Designing a minibinder against a Woesearchaeota HTH iclR-type protein

The target was an HTH iclR-type domain-containing protein from Candidatus Woesearchaeota, possibly just one domain of it.

Target sequence: MGLIKTRIIIEMLGAPKEHIQETLQLYIDKIKNQEENITVEKVEIAEPKEVEKMFSVFAELDLDFEDLPSLVWFCFDYMPSSIEIFEPEELVYERGEMTNFLNDLQAKLHKFDMLIKNLSAENKVIKKNGLTLARNIVLVCLESGPKTLLEISKFSGMPETHIKKFVNILTKDGKIVEKEGKYQLPK

Starting binder: MSEFERRFEEIKAAYESGEISKKEFFKRMMSLKIEVRKELRTTNSEEAMETRLAIRIVLFDEGLSPYVN

Predicted complex (target, then binder):
Amino acid sequence: MGLIKTRIIIEMLGAPKEHIQETLQLYIDKIKNQEENITVEKVEIAEPKEVEKMFSVFAELDLDFEDLPSLVWFCFDYMPSSIEIFEPEELVYERGEMTNFLNDLQAKLHKFDMLIKNLSAENKVIKKNGLTLARNIVLVCLESGPKTLLEISKFSGMPETHIKKFVNILTKDGKIVEKEGKYQLPK
Amino acid sequence: MSEFERRFEEIKAAYESGEISKKEFFKRMMSLKIEVRKELRTTNSEEAMETRLAIRIVLFDEGLSPYVN
Repeated sequence: MGLIKTRIIIEMLGAPKEHIQETLQLYIDKIKNQEENITVEKVEIAEPKEVEKMFSVFAELDLDFEDLPSLVWFCFDYMPSSIEIFEPEELVYERGEMTNFLNDLQAKLHKFDMLIKNLSAENKVIKKNGLTLARNIVLVCLESGPKTLLEISKFSGMPETHIKKFVNILTKDGKIVEKEGKYQLPK
Repeated sequence: MSEFERRFEEIKAAYESGEISKKEFFKRMMSLKIEVRKELRTTNSEEAMETRLAIRIVLFDEGLSPYVN
């Protein structure tokens, strides 16, 4: 089977514009210089387009792949938004080869899914514990007397925007009170 | 600690200490990712798969993700 000839769009969305343009160029350079199983035939980079408060940039790439696994691994690594295969007209594989390829792919996807679920569960536990500790730090800060948000922020090392969430919760729960712009433990 | 995990941690530490730039961090992480991918073509190493995921996460954290930043 000959090379798999494709037209691929790699798109990036984010801000600021210069960062997104530079990041896209870094990826194109990586594809050109370090992907042994890929030949870059053409690169066209579009003008950035503002989308709400972010920027969309994209590159249209004509890429030749050695085989289908190379194309699939490219998709995993570069996350193209669009793939079009021009050649060959037919992709022909023996049934056993296709079975092995699909089972191998499924095994990798199952491993990623399990890792994502495990990381998500761990993240939830860490966030819950972090929220509890942050609440307790606010209470400890107030043991020495009434404090403003700024004073609690300096004592705790947490930004005022972060502290405001916890004082609002603690006030609603009756764990602290607000008097004259300061927070204090109830008596 | 696996060879891939050790190299990942070395690149991460160098970047966090300021020893290497964000651009150099990207280059080194992408090179490691390609080497991990080569091994994954011949094996089903769980350590290599975990390293590949870890690289994706740190690139995303630095705004260097493929797709959305």

Every structure and effect described here came from comparing computed models, and none was measured.

The first variant carried Lys27Asp, in the binder's second helix. Think of it as a predicted upgrade to binding. The original lysine had only grazed the target's Lys30, one positive charge beside another. Aspartate formed a salt bridge with that residue, along with a hydrogen bond involving the backbone. Turning a likely repulsion into an attraction probably explained the gain, and this variant became the running best.

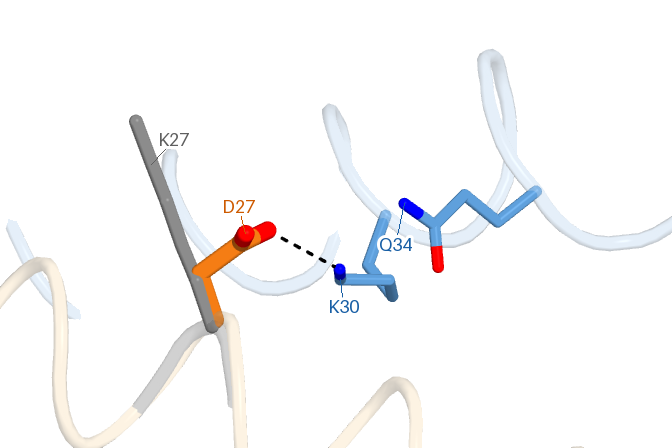
Lys27Asp near the target's Lys30 and Gln34, with the old side chain gray, the new one orange and target residues blue. The close-ups each come from a single predicted structure, whose polar contacts are dashed; some don't hold up in repeat predictions, and the text doesn't count them.

The modeled complex suggested that Arg52Val, in the third helix, tightened binding relative to the running best. Arginine had rested against the target's Trp73 and made a salt bridge with its Asp77. Valine gave up both and only brushed the target's Phe76, while the binder's Asn44 lost a backbone hydrogen bond to the target's Lys111. Those losses hardly explained an improvement, though a compact, nonpolar residue may have sat more easily beside the aromatic rings. The change was kept.

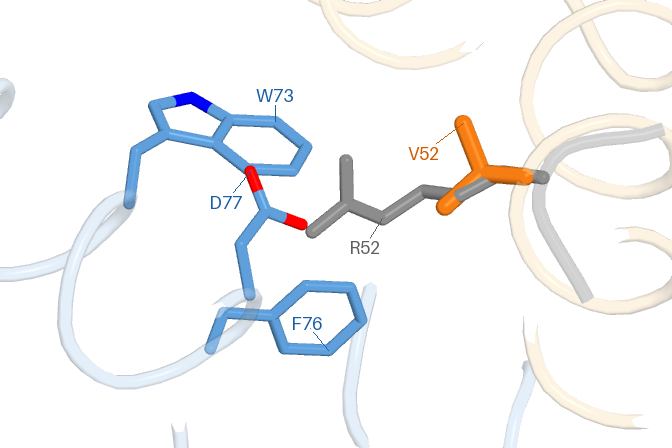
Arg52Val with the target's Trp73, Phe76 and Asp77.

Next we looked at Arg41Glu, in the second helix, and the predicted call was enhanced binding. Arginine had hydrogen-bonded to the target's Ser70, whereas glutamate lay against its Trp73. Nearby, the binder's Arg37 reached the target's Phe76, Ile34 moved from the target's Lys30 to its Asp77, and Lys33 traded its salt bridge with Asp77 for a hydrogen bond to that residue's backbone. The benefit may have come from this resettling of the helix. Glu41 joined Asp27 and Val52 in the running best.

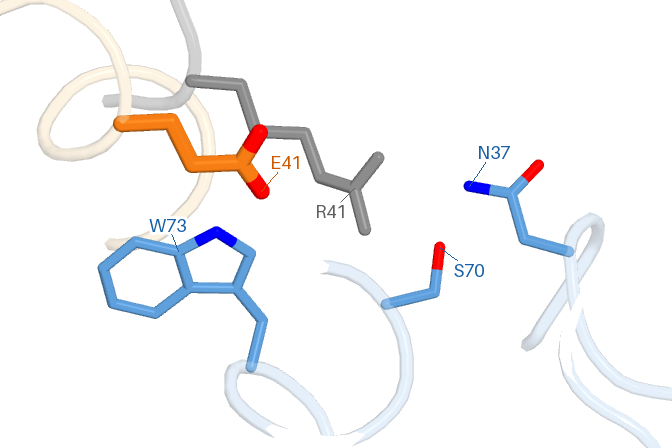
Arg41Glu with the target's Asn37, Ser70 and Trp73.

It seemed that Thr51Ile, in the third helix, left predicted affinity about where it was. Neither threonine nor isoleucine made any lasting contact with the target, so the added hydrophobic surface presumably had nothing there to bury itself against. The running best kept threonine.

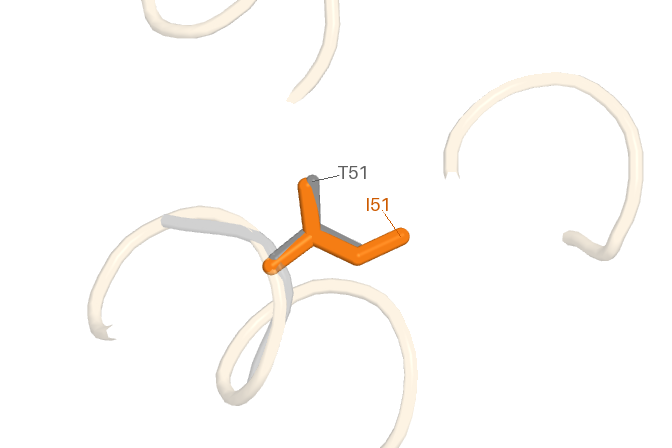
Thr51Ile, with no target residue close enough to be drawn.

Met49Phe, also in the third helix, could be thought of as a neutral change for predicted binding. Methionine had nestled against the target's Lys108, Lys111 and Phe112, a surface made of lysine carbon chains and an aromatic ring. Phenylalanine kept those partners and reached the target's Leu115 as well. Apparently either large hydrophobic residue covered the patch adequately, and methionine stayed.

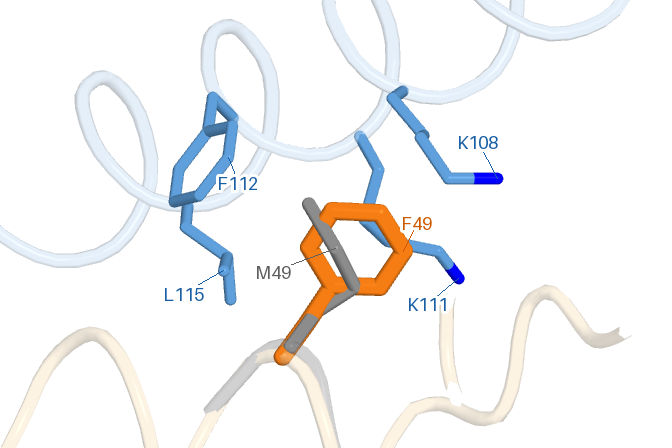
Met49Phe with the target's Lys108, Lys111, Phe112 and Leu115.

In the modeled complex, Arg37Asn loosened binding compared with the running best. From the second helix, arginine had stretched across the target's Trp73, Phe76 and Asp77, forming a salt bridge with the aspartate. Asparagine managed only a hydrogen bond to Asp77, and the binder's Thr43 and Asn44 lost their hydrogen bonds to the target's Lys108. A short, neutral side chain seemed unable to replace arginine's combination of reach and charge, so the change was dropped.

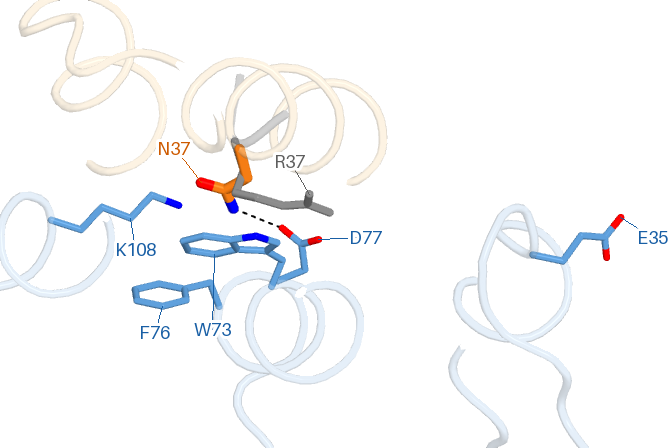
Arg37Asn with the target's Glu35, Trp73, Phe76, Asp77 and Lys108.

For Glu50Lys, in the third helix, the prediction was essentially no effect on binding. Glutamate had leaned on the target's Leu115, and lysine did the same. Since reversing the charge mattered so little, the useful part was probably the stretch of carbon chain that both residues offer to a leucine. Glutamate remained in place.

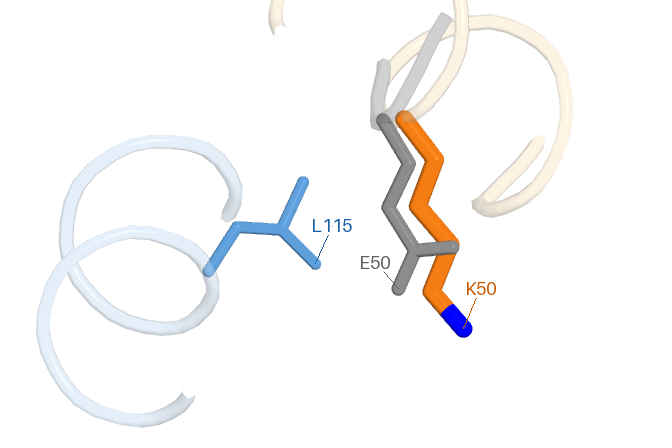
Glu50Lys beside the target's Leu115.

Arg56Met, further along that helix, appeared to leave computed affinity much as it was. Arginine had donated a hydrogen bond to the backbone of the target's Phe76. Methionine found no stable partner, and the binder's Arg37 lost its close packing with the target's Asp77. The hydrogen bond seemed dispensable, perhaps because it barely repaid the cost of pulling a charged group out of water. The running best was unchanged.

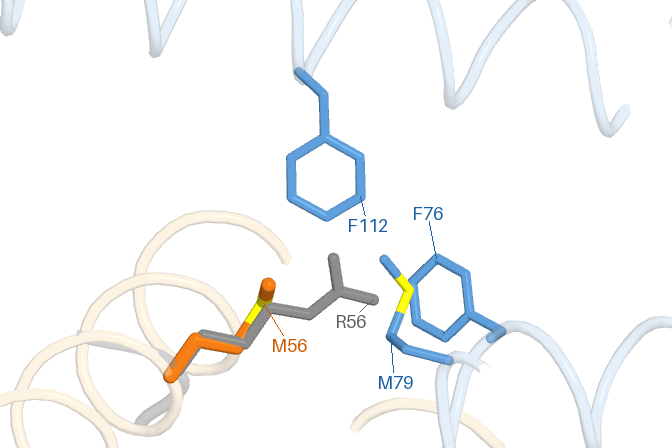
Arg56Met with the target's Phe76, Met79 and Phe112.

Val52Phe amounted to a downgrade in predicted binding. In the running best, valine had by now settled against the target's Phe76 and Phe112. Phenylalanine touched both and extended to Asp77, but the binder's Ile34 came away from Asp77 and its Arg37 from Phe76, finding other partners on the target. The ring may have crowded its neighbors. With both arginine and phenylalanine faring worse than valine, this site seemed to prefer something small, and valine was retained.

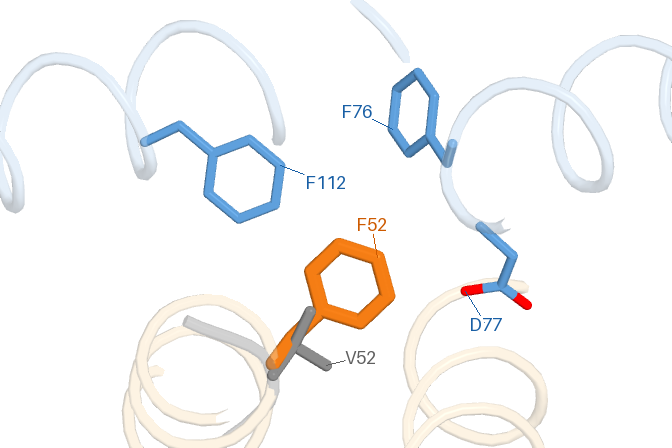
Val52Phe with the target's Phe76, Asp77 and Phe112.

The model suggested that Glu50Asn weakened the hold on the target relative to the running best. Asparagine lost the contact with the target's Leu115 that both glutamate and lysine had made. The second helix also rearranged, with the binder's Arg37 no longer lying against the target's Phe76 and Asp77. This fitted the idea that length mattered more than the sign of the charge at position 50, and the variant was set aside.

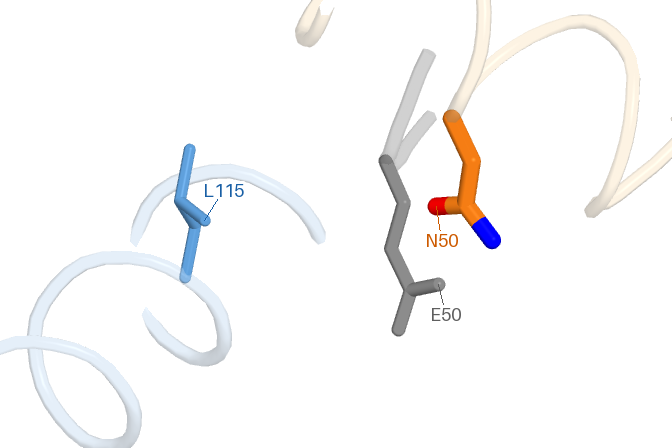
Glu50Asn beside the target's Leu115.

We then looked at Gly63Lys, in the loop after the third helix, where the predicted call was reduced binding. Glycine had made a backbone hydrogen bond to the target's His19. Lysine bonded to the target's Tyr27 instead, and the binder's Tyr67 lost a backbone pairing with Glu11 in a target strand. Glycine can adopt backbone angles that other residues resist, so a side chain here may have strained the loop and disturbed the tail beyond it. Glycine stayed.

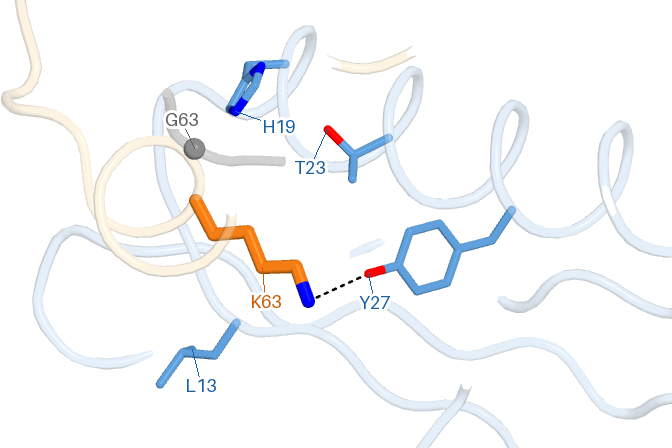
Gly63Lys with the target's Leu13, His19, Thr23 and Tyr27.

It seemed that Pro66Lys, in the same tail, left predicted affinity far lower. Proline had been tucked against the target's Tyr27 and Met79. Lysine touched the target's Pro16 instead, and the whole binder shifted, its Phe26 leaving the target's Leu26 and Tyr27 for His19 and Thr23. Proline probably supplied both a nonpolar contact and a stiff backbone that positioned the tail, neither of which a flexible, charged residue could match. The change was not kept.

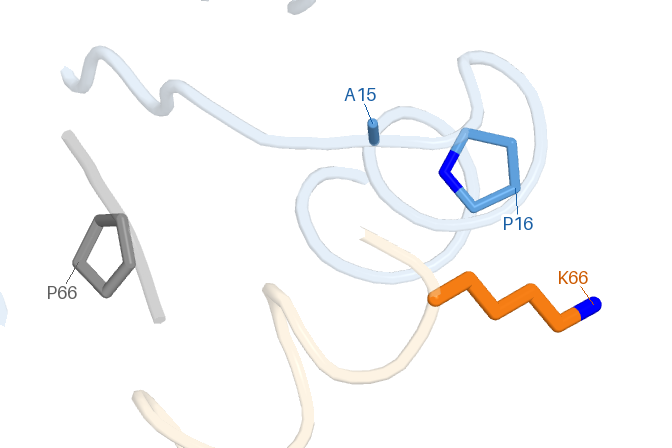
Pro66Lys with the target's Ala15 and Pro16, the old binder laid onto the new pose.

Think of Gly63Leu as a large downgrade in modeled binding. Leucine made contact with the target's Ile20 and Thr23, but the backbone hydrogen bond to its His19 disappeared. Again the binder moved, and its Phe26 slid off the target's Leu26 and Tyr27. Since a charged and a hydrophobic replacement had both done worse, the likely requirement was glycine's small size or backbone freedom. The running best stood.

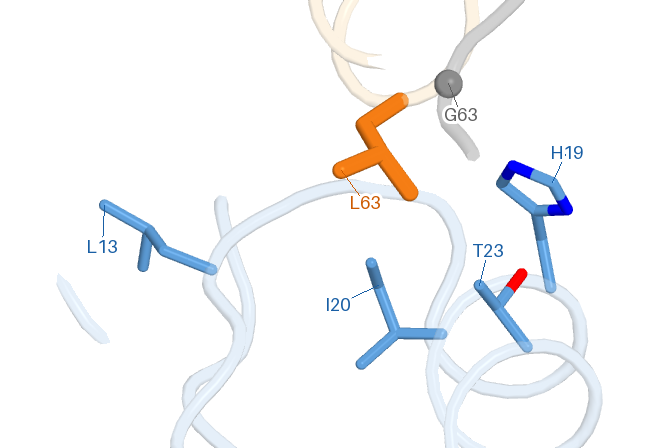
Gly63Leu with the target's Leu13, His19, Ile20 and Thr23.

The modeled complex indicated that Arg37Tyr loosened binding against the running best. Tyrosine covered the same target residues as arginine, namely Trp73, Phe76 and Asp77, but could not form the salt bridge. That made for a useful comparison with asparagine: preserving the packing was not enough, and neither was a neutral hydrogen bond. The positive charge facing Asp77 therefore seemed important, and arginine was retained.

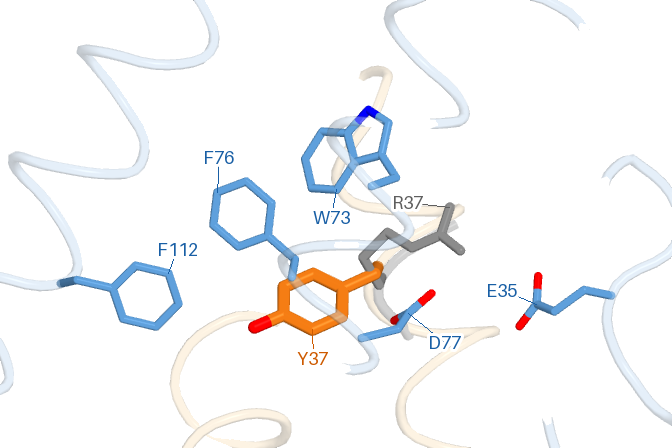
Arg37Tyr with the target's Glu35, Trp73, Phe76, Asp77 and Phe112.

With Met49Arg, the predicted call was sharply reduced binding. Arginine abandoned methionine's place against the target's Lys108, Lys111 and Phe112, and formed a salt bridge with its Asp104. Contacts from the second helix to the target's Phe76 and Asp77 were also reshuffled. Given that phenylalanine had been tolerated, the trouble was probably the positive charge, brought to a hydrophobic patch flanked by lysines. Methionine stayed.

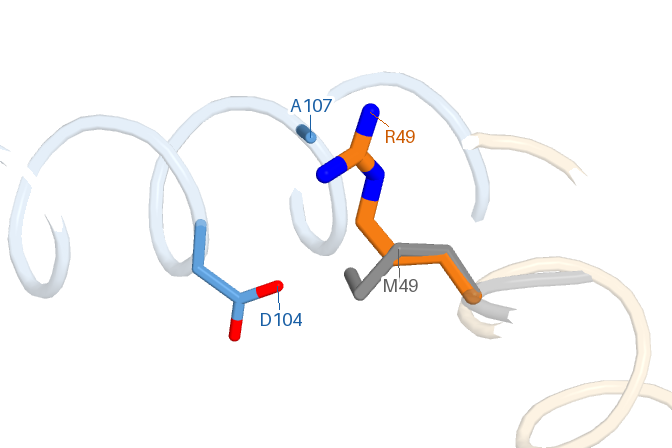
Met49Arg with the target's Asp104 and Ala107, the old binder laid onto the new pose.

Leu53Gln, in the third helix, appeared to leave predicted affinity lower. Leucine had sat against the target's Leu115 and Leu119. Glutamine touched Phe112 and Leu115 but no longer Leu119, and the binder's Glu50 lost its own contact with Leu115. A polar amide was probably a poor match for this greasy surface, so leucine was kept.

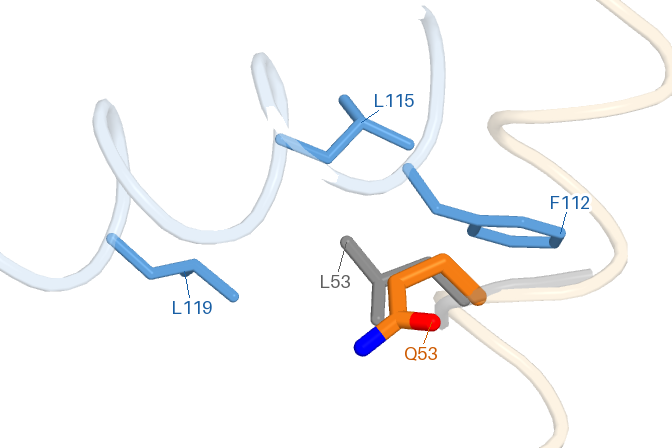
Leu53Gln with the target's Phe112, Leu115 and Leu119.

The best design overall thus carried Lys27Asp, Arg41Glu and Arg52Val. It was predicted to bind far better than the starting design, with a confidently modeled interface.

Final binder: MSEFERRFEEIKAAYESGEISKKEFFDRMMSLKIEVRKELETTNSEEAMETVLAIRIVLFDEGLSPYVN

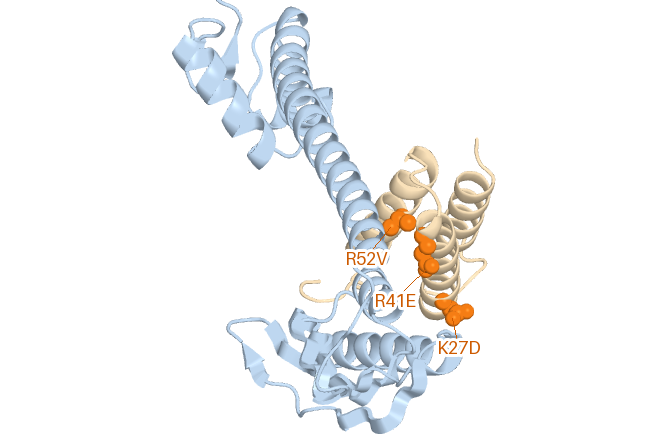
The whole final complex, with the target pale blue, the binder pale orange and side chains that differ from the start as orange spheres.

So what did this target want from a binder? Along the binder's second helix, the predictions favored an acidic residue at position 27 facing the target's Lys30, glutamate over arginine at 41 beside its Trp73, and arginine at 37 to span its aromatic rings and pair with Asp77. The binder's Phe26 and Met30 also lay against the target's Tyr27, although neither was varied.

Along the third helix, the predictions favored a large hydrophobic residue at 49 and a small one at 52, both against the target's Phe112, with a long side chain of either charge at 50 and leucine at 53 against its Leu115. Positions 51 and 56 tolerated the replacements tried. In the tail, the models favored Gly63 and Pro66, leading into the backbone pairing of the binder's Tyr67 and Asn69 with the target's strand at Glu11 and Leu13.

The predictions argued against a neutral residue at 37, positive charge at 49, a short polar residue at 50, bulk at 52, a polar residue at 53, and replacing the tail's glycine or proline. A new contact, even a salt bridge, was no guarantee of better predicted binding when it displaced the packing around it.